A binder for this site on the Cyanovirin-N domain-containing protein from Aspergillus has to handle two kinds of surface. One is helical and carries several aspartates, whose charges are costly to take out of water. The other is a stretch of loops that mixes exposed backbone with polar, nonpolar and positively charged side chains.

Target sequence: MKLISTLIATTLALAASVRAADCTTGLNYCSGVLDDVDPRYNAIMRNLIIQRNGNNWWTDISDTPDNYLWHCESGGGLSIVRGCNYGCVNAGAGSSDYCRWQS

Starting nanobody (VHH): EVQLVESGGGLVQPGGSLRLSCAASGFTFSRYNMGWFRQAPGQEREFVALIPNIGGLTDYEDSAKGRFTISRDNAKNTVYLQMNSLKPEDTGVYFCAAGRYYTTLRSDFKYWGQGTQVTVSS

The two are predicted to dock like this:
């Protein structure tokens, strides 16, 4: 019976295809929320800061993803919306996060 | 392994003071917002104070304003709660909490300590 071999191959293919989670395209995110979505976003955020501001002691120690509000692009990419001088607020699922102004 | 370890609780008379400490390990302390919560007997854990990792603008529940001061020392991986003018209503287990974004909601904090007992009684 050849049916068992076909089912095993189909099951393995389905399992291998569900590994990464993407942010919701069009929403804005705090860095920590993106880390909760998928840890790979930490490297993406770091690389975008380096592209913007260079790879130096400042960007290594002080200019971190936590200083920014992030926009979710199609295809799981990110862009910087703006800096957050007083931290970033999680607005909850389905809503864009935002910079804390002064509260 | 993440650990948050509270200390400094105890028995104190009304009007007295206590200083709570929370020693953190197993994560990059400077990347976390730190908070204190209090749980009175039969109640849920309730927000007390927050110190963010960015900007330094602290936040307090209403009854703590003017009496409690949250502070942090990133070199020592430690957050503090200075509690002055203590009242019997301040009695409870005080928990240290850590999270990656600004919040006062219990459910938004990722890491928790086991708590330290504070008892305010004459």
């Amino acid at each position: 019976m050849k049916l068992i071999s076909t089912l095993i191959a189909t099951t393995l293919a389905l399992a291998a295809s569900v590994r990464a989670a993407d942010c919701t395209t069009g929403l804005n995110y705090c860095s920590g929320v993106l880390d909760d979505v998928d840890p790979r976003y930490n490297a993406i955020m770091r690389n975008l800061i380096i592209q913007r501001n260079g790879n130096n002691w400042w960007t290594d120690i002080s200019d971190t993803p936590d200083n920014y509000l992030w926009h979710c692009e199609s295809g799981g990419g990110l862009s910087i919306v703006r800096g957050c001088n007083y931290g970033c607020v999680n607005a909850g699922a389905g809503s864009s996060d935002y910079c804390r102004w002064q509260s | 392994e993440v650990q948050l370890v509270e200390s400094g609780g105890g028995l104190v008379q009304p009007g007295g003071s206590l200083r709570l400490s929370c020693a953190a390990s197993g994560f990059t302390f400077s990347r976390y917002n730190m908070g204190w919560f209090r749980q009175a007997p039969g109640q849920e854990r309730e927000f007390v104070a927050l110190i963010p990792n960015i900007g330094g603008l602290t936040d307090y529940e209403d009854s703590a304003k003017g009496r409690f001061t949250i502070s942090r020392d990133n070199a020592k991986n430690t957050v503090y709660l200075q509690m002055n003018s203590l009242k019997p209503e301040d009695t409870g287990v005080y928990f240290c909490a850590a999270g990656r974004y600004y919040t006062t909601l219990r459910s938004d904090f990722k890491y928790w300590g086991q708590g330290t007992q504070v008892t305010v009684s004459s």

Every gain, loss and unchanged result below is a computational estimate, and the structures are likewise modelled rather than measured. Each variant is compared with the working design, meaning the best one so far. Numbering is sequential along each chain, with no antibody scheme, and both chains happen to have an Arg100.

## Variant 1: Arg100→Tyr and Tyr101→Met

With Arg100→Tyr and Tyr101→Met together in the binder's CDR3, computed binding goes down sharply. The original arginine forms salt bridges with target Asp35 and Asp66 and rests against Gly32. The tyrosine lies against target Cys30, Gly32, Val33 and Asn90, and hydrogen-bonds to that asparagine. The variant gives up both a charge and that tyrosine's ring, and it cannot be placed reliably on the target. This pair alone cannot say which loss matters more.

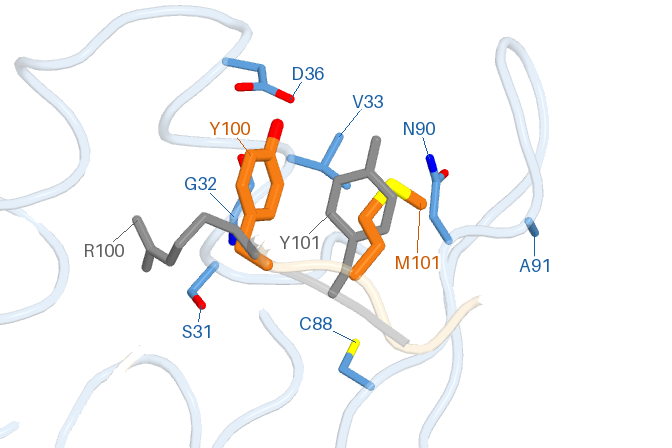
Arg100→Tyr and Tyr101→Met overlaid on the earlier pose near target Gly32, Val33 and Asn90, with old side chains gray, new ones orange and target residues blue. The close-ups each come from a single predicted structure, whose polar contacts are dashed; the text follows the consensus of the predictions, so the two can differ.

## Variant 2: Gly55→Arg

Gly55→Arg in CDR2 sends computed binding far down. The glycine only grazes target Asn85 and Tyr86, and the arginine version has no dependable binding geometry. Such light contacts do not explain the loss. Possibly the loop, in its starting sequence, needs glycine's flexibility or has no room for a long side chain.

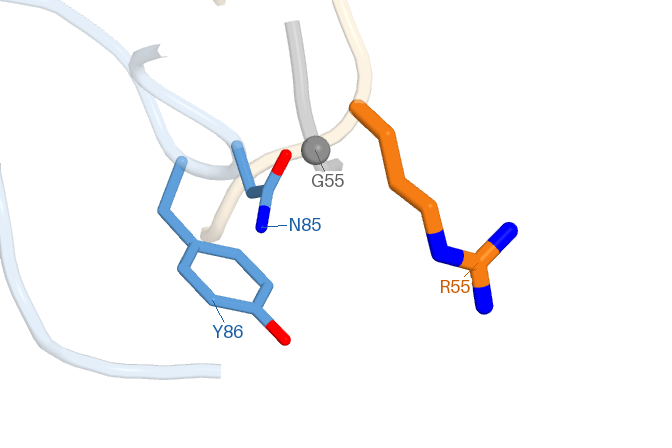
Gly55→Arg beside target Asn85 and Tyr86.

## Variant 3: Asp108→Phe

When CDR3 takes Asp108→Phe, computed binding goes down by a wide margin. The aspartate makes only glancing contact with target Asn90, and where the phenylalanine would sit is uncertain. Trading a small acid for a large ring could disturb the loop in this background, but the contacts offer no clear cause.

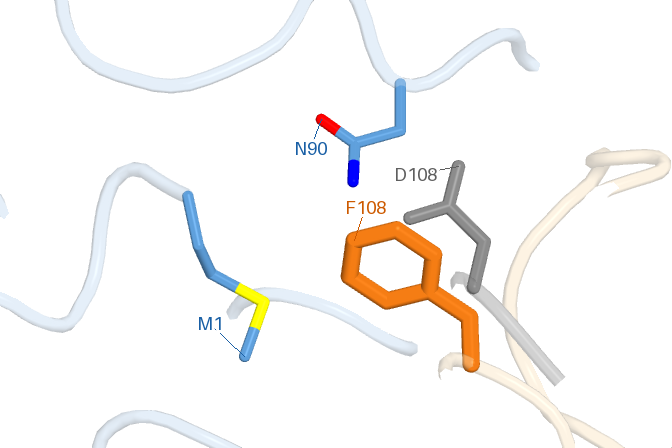
Asp108→Phe with target Met1 and Asn90.

## Variant 4: Arg31→Leu and Tyr101→Trp

This variant combines Arg31→Leu in CDR1 with Tyr101→Trp in CDR3, and computed binding goes down steeply. Binder Arg31 lies against target Thr64 and Asp66 and forms a salt bridge with the latter, which leucine cannot do. Tryptophan stays aromatic but is bulkier than tyrosine and puts its hydrogen-bond donor elsewhere. No convincing complex emerges, and either mutation could be responsible.

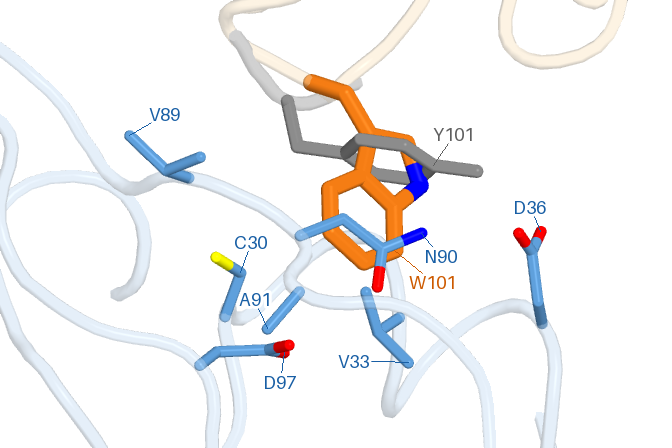
Tyr101→Trp superimposed on the earlier pose, near target Cys30, Val33, Asp36 and Asn90.

## Variant 5: Tyr101→Ala

For Tyr101→Ala alone, computed binding goes down heavily. A methyl group cannot span the surface that the ring covers, from target Cys30 and Val33 to Asn90, or supply its hydrogen bond. The binder's placement becomes uncertain, which suggests that this side chain is an anchor.

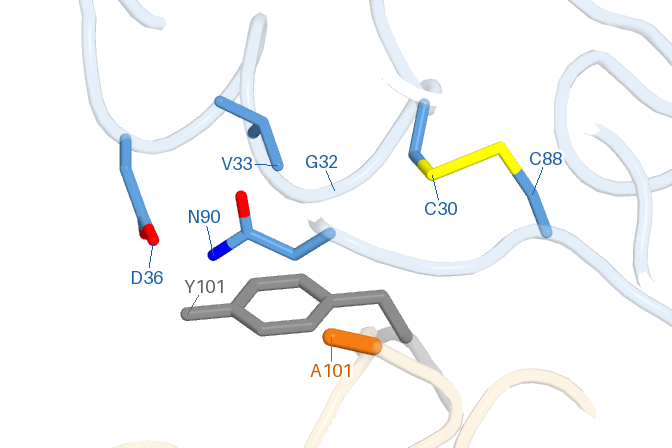
Tyr101→Ala laid over the earlier pose, with target Cys30, Gly32, Val33 and Asn90.

## Variant 6: Ile54→Glu and Tyr101→Leu

Pairing Ile54→Glu in CDR2 with Tyr101→Leu in CDR3 takes computed binding a long way down. The isoleucine sits against target Asp66 and Gly87, so glutamate would put one negative charge beside another. Leucine keeps some of the tyrosine's nonpolar bulk but has neither its flat ring nor its hydroxyl. Both are plausible costs, though they cannot be separated here and the variant has no trustworthy bound model.

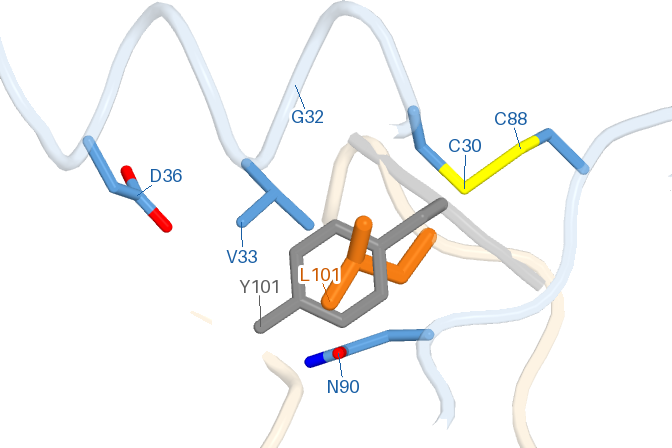
Tyr101→Leu placed on the earlier pose among target Cys30, Val33, Cys88 and Asn90.

## Variant 7: Tyr101→Phe

Tyr101→Phe removes only the hydroxyl, and computed binding goes down sharply. Phenylalanine could in principle cover the same target surface, yet the model does not settle on a bound arrangement. The likely inference is that the hydroxyl matters, probably through the hydrogen bond to target Asn90. That fits the other replacements at this position, all of which lack it.

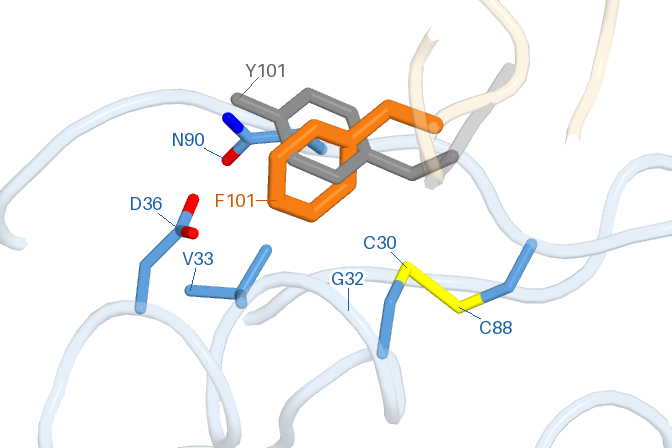
Tyr101→Phe overlaid on the earlier pose beside target Gly32, Val33 and Asn90.

## Variant 8: Ile54→Val

After Ile54→Val in CDR2, computed binding stays about level. Valine is one carbon smaller but still branched and nonpolar, and it keeps the contacts with target Asp66 and Gly87. Binder Tyr101 loses its contact with target Gly32 at no evident cost. With nothing gained, the working design keeps isoleucine.

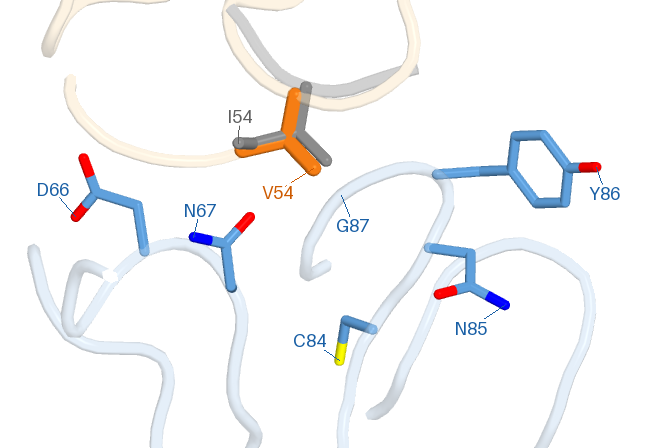
Ile54→Val near target Asp66, Tyr86 and Gly87.

## Variant 9: Arg31→Lys

The CDR1 mutation Arg31→Lys preserves the positive charge, and computed binding goes far down. No reliable complex is predicted, so charge alone appears insufficient opposite target Asp66. Arginine reaches farther, and its flat guanidinium group can engage both oxygens of a carboxylate, a geometry that lysine may be unable to reproduce.

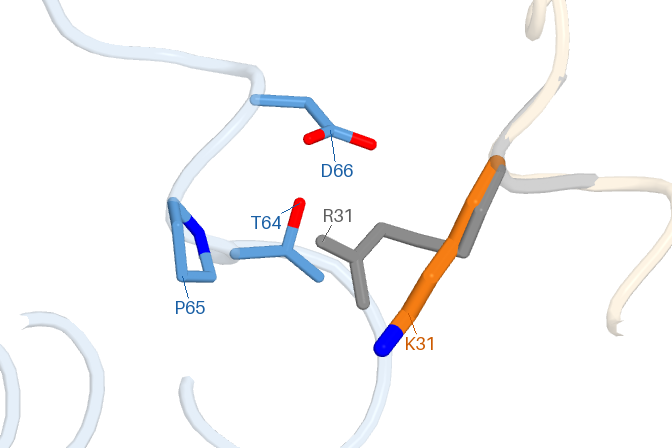
Arg31→Lys superimposed on the earlier pose, with target Thr64, Pro65 and Asp66.

## Variant 10: Ile54→Lys

With Ile54→Lys, computed binding goes down a great deal. Lysine might seem a natural partner for nearby target Asp66, but the variant finds no well-defined placement. That aspartate already interacts with binder Arg31, Asn53 and Arg100, so another charge may add little while being costly to bury. Taken with the valine result, this points to a compact nonpolar residue at binder position 54.

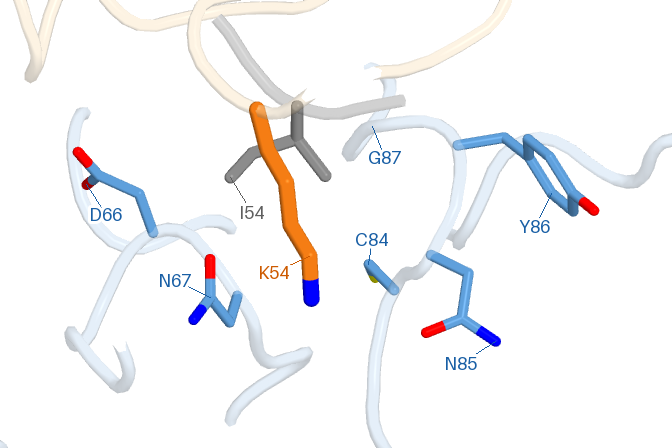
Ile54→Lys alongside target Asp66, Asn67 and Gly87.

## Variant 11: Pro52→Leu

With Pro52→Leu in CDR2, computed binding goes up a great deal. Proline only brushes target Arg100, whereas leucine lightly touches target Tyr86 and Gly87 as well. Meanwhile, binder Leu57 loses a backbone hydrogen bond to target Arg100, and binder Tyr101 loses contact with target Gly32.

These contacts do not account for so large a gain. Proline restricts the backbone, so replacing it may let CDR2 sit more comfortably. Leu52 is carried forward in the working design.

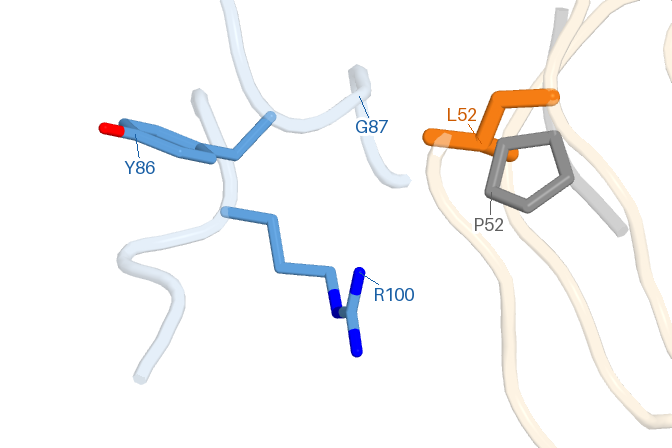
Pro52→Leu with target Tyr86, Gly87 and Arg100.

## Variant 12: Tyr102→Gln

On the new working design, Tyr102→Gln in CDR3 drives computed binding steeply down. The tyrosine leans on target Val89 and Arg100 while its backbone hydrogen-bonds to the backbone of target Cys88. Glutamine has the same backbone groups, yet its complex is poorly defined. The ring's packing probably helps hold this segment in position.

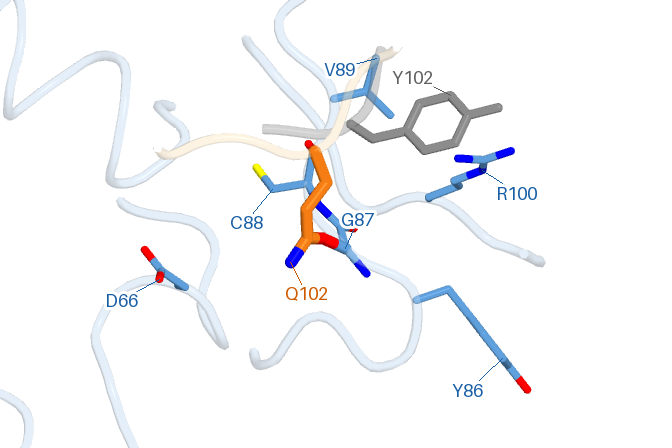
Tyr102→Gln next to target Cys88, Val89 and Arg100.

## Variant 13: Arg31→Glu

Arg31→Glu reverses a charge in CDR1, and computed binding goes down drastically. The salt bridge with target Asp66 would give way to two neighbouring carboxylates, and no credible bound arrangement remains. Repulsion is plausible, but since lysine also fares badly, losing arginine's shape may be enough.

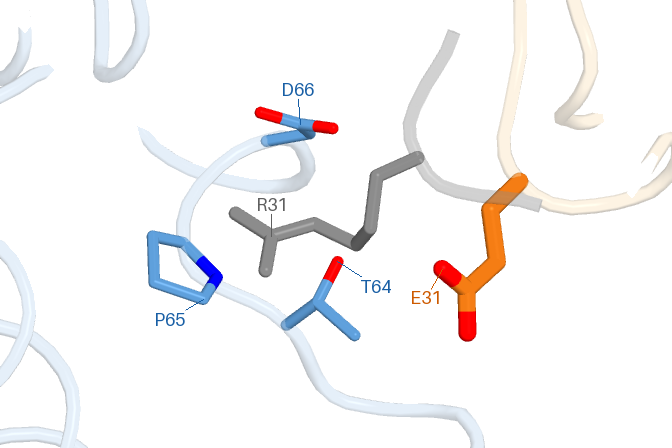
Arg31→Glu near target Thr64, Pro65 and Asp66.

## Variant 14: Gly55→Arg

Gly55→Arg is now made alongside Leu52, and computed binding goes up. In this background the glycine has no consistent target contact. Arginine just reaches target Asn85, and binder Tyr102 gains a hydrogen bond to target Arg100, so the benefit may be partly indirect.

The only difference from variant 2 is leucine in place of proline at position 52. Presumably that changes how the loop accommodates arginine. Arg55 joins the working design.

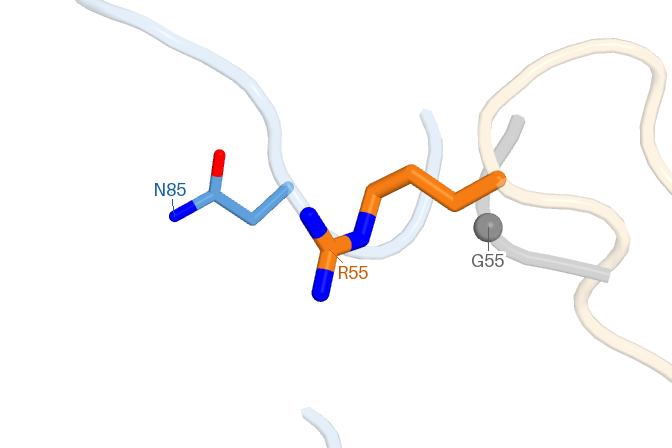
Gly55→Arg beside target Asn85.

## Variant 15: Tyr101→Met

Made as a single mutation, Tyr101→Met brings computed binding far down. In the working design, the tyrosine contacts target Cys30, Val33 and Asn90 and keeps its hydrogen bond to Asn90. Flexible methionine has neither ring nor hydroxyl, and the variant cannot be positioned with confidence. The CDR2 gains apparently do not make this tyrosine dispensable.

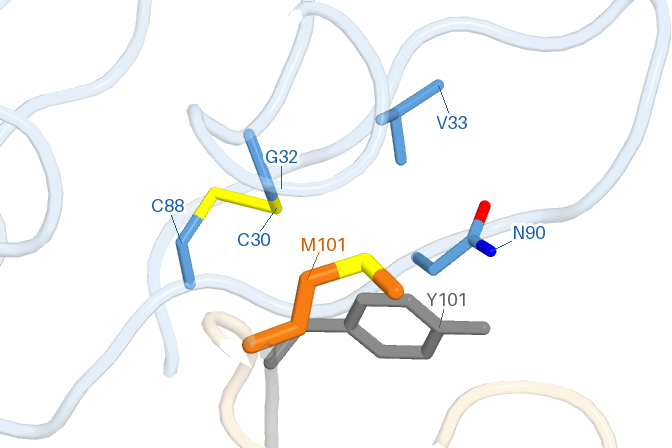
Tyr101→Met among target Cys30, Val33 and Asn90.

## Variant 16: Gly99→Val and Asp108→Phe

When Gly99→Val and Asp108→Phe enter CDR3 together, computed binding goes up. Neither original residue touches the target consistently, and the new valine does not either. Phenylalanine now rests against target Asn90, and binder Tyr101 regains its contact with target Gly32.

Valine may stiffen the loop while the ring extends the interface, but neither can be credited alone. The contrast with variant 3 could reflect Val99, the CDR2 mutations or both. The two mutations are kept.

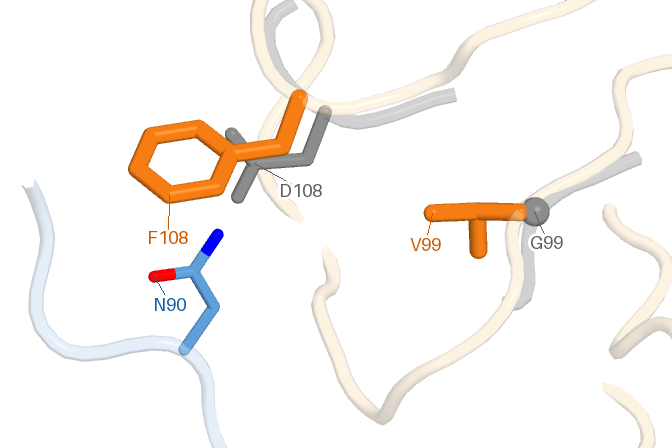
Gly99→Val and Asp108→Phe with target Asn90.

## The resulting design

Variant 16 is the best overall, with computed binding far above the start. It carries Pro52→Leu, Gly55→Arg, Gly99→Val and Asp108→Phe.

Final sequence: EVQLVESGGGLVQPGGSLRLSCAASGFTFSRYNMGWFRQAPGQEREFVALILNIRGLTDYEDSAKGRFTISRDNAKNTVYLQMNSLKPEDTGVYFCAAVRYYTTLRSFFKYWGQGTQVTVSS

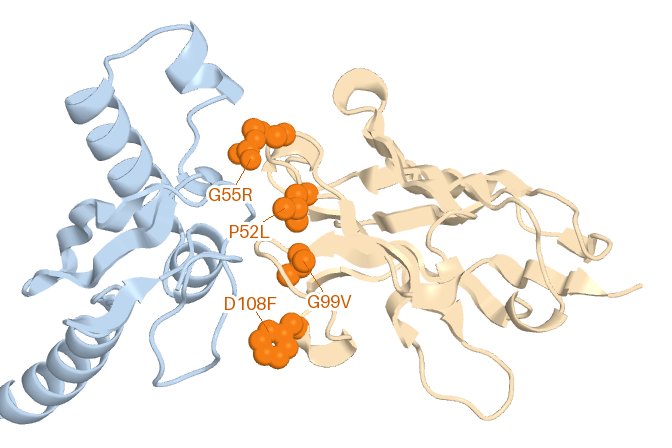
The whole final complex, with the target pale blue, the binder pale orange and side chains that differ from the start as orange spheres.

## What the predictions favor

In the confidently modelled final interface, the target's acidic helices meet positive side chains and a hydrogen-bond partner. Binder Arg31 and Asn53 engage target Asp66, binder Arg100 bridges Asp35 and Asp66, and binder Lys110 pairs with Asp36. Of these, only Arg31 is tested alone, and the predictions favor arginine even over lysine.

The predictions also favor tyrosine at binder positions 101 and 102. The first offers a ring and a hydrogen bond at target Asn90, and the second lies along target Gly87 to Val89 and hydrogen-bonds to target Arg100. Around them, binder Leu57 covers target Tyr86, binder Asp59 forms a salt bridge with target Arg100, and binder Arg55 hydrogen-bonds to the backbone of target Asn85.

Elsewhere in the binder, the models prefer leucine over proline at 52 and isoleucine or valine at 54. They argue against a charge at 54 and against replacing Arg31 or either tyrosine. Arg55 is favored only with Leu52 present, and Phe108 only in the company of Val99 and the altered CDR2, so avoid transferring either without its context.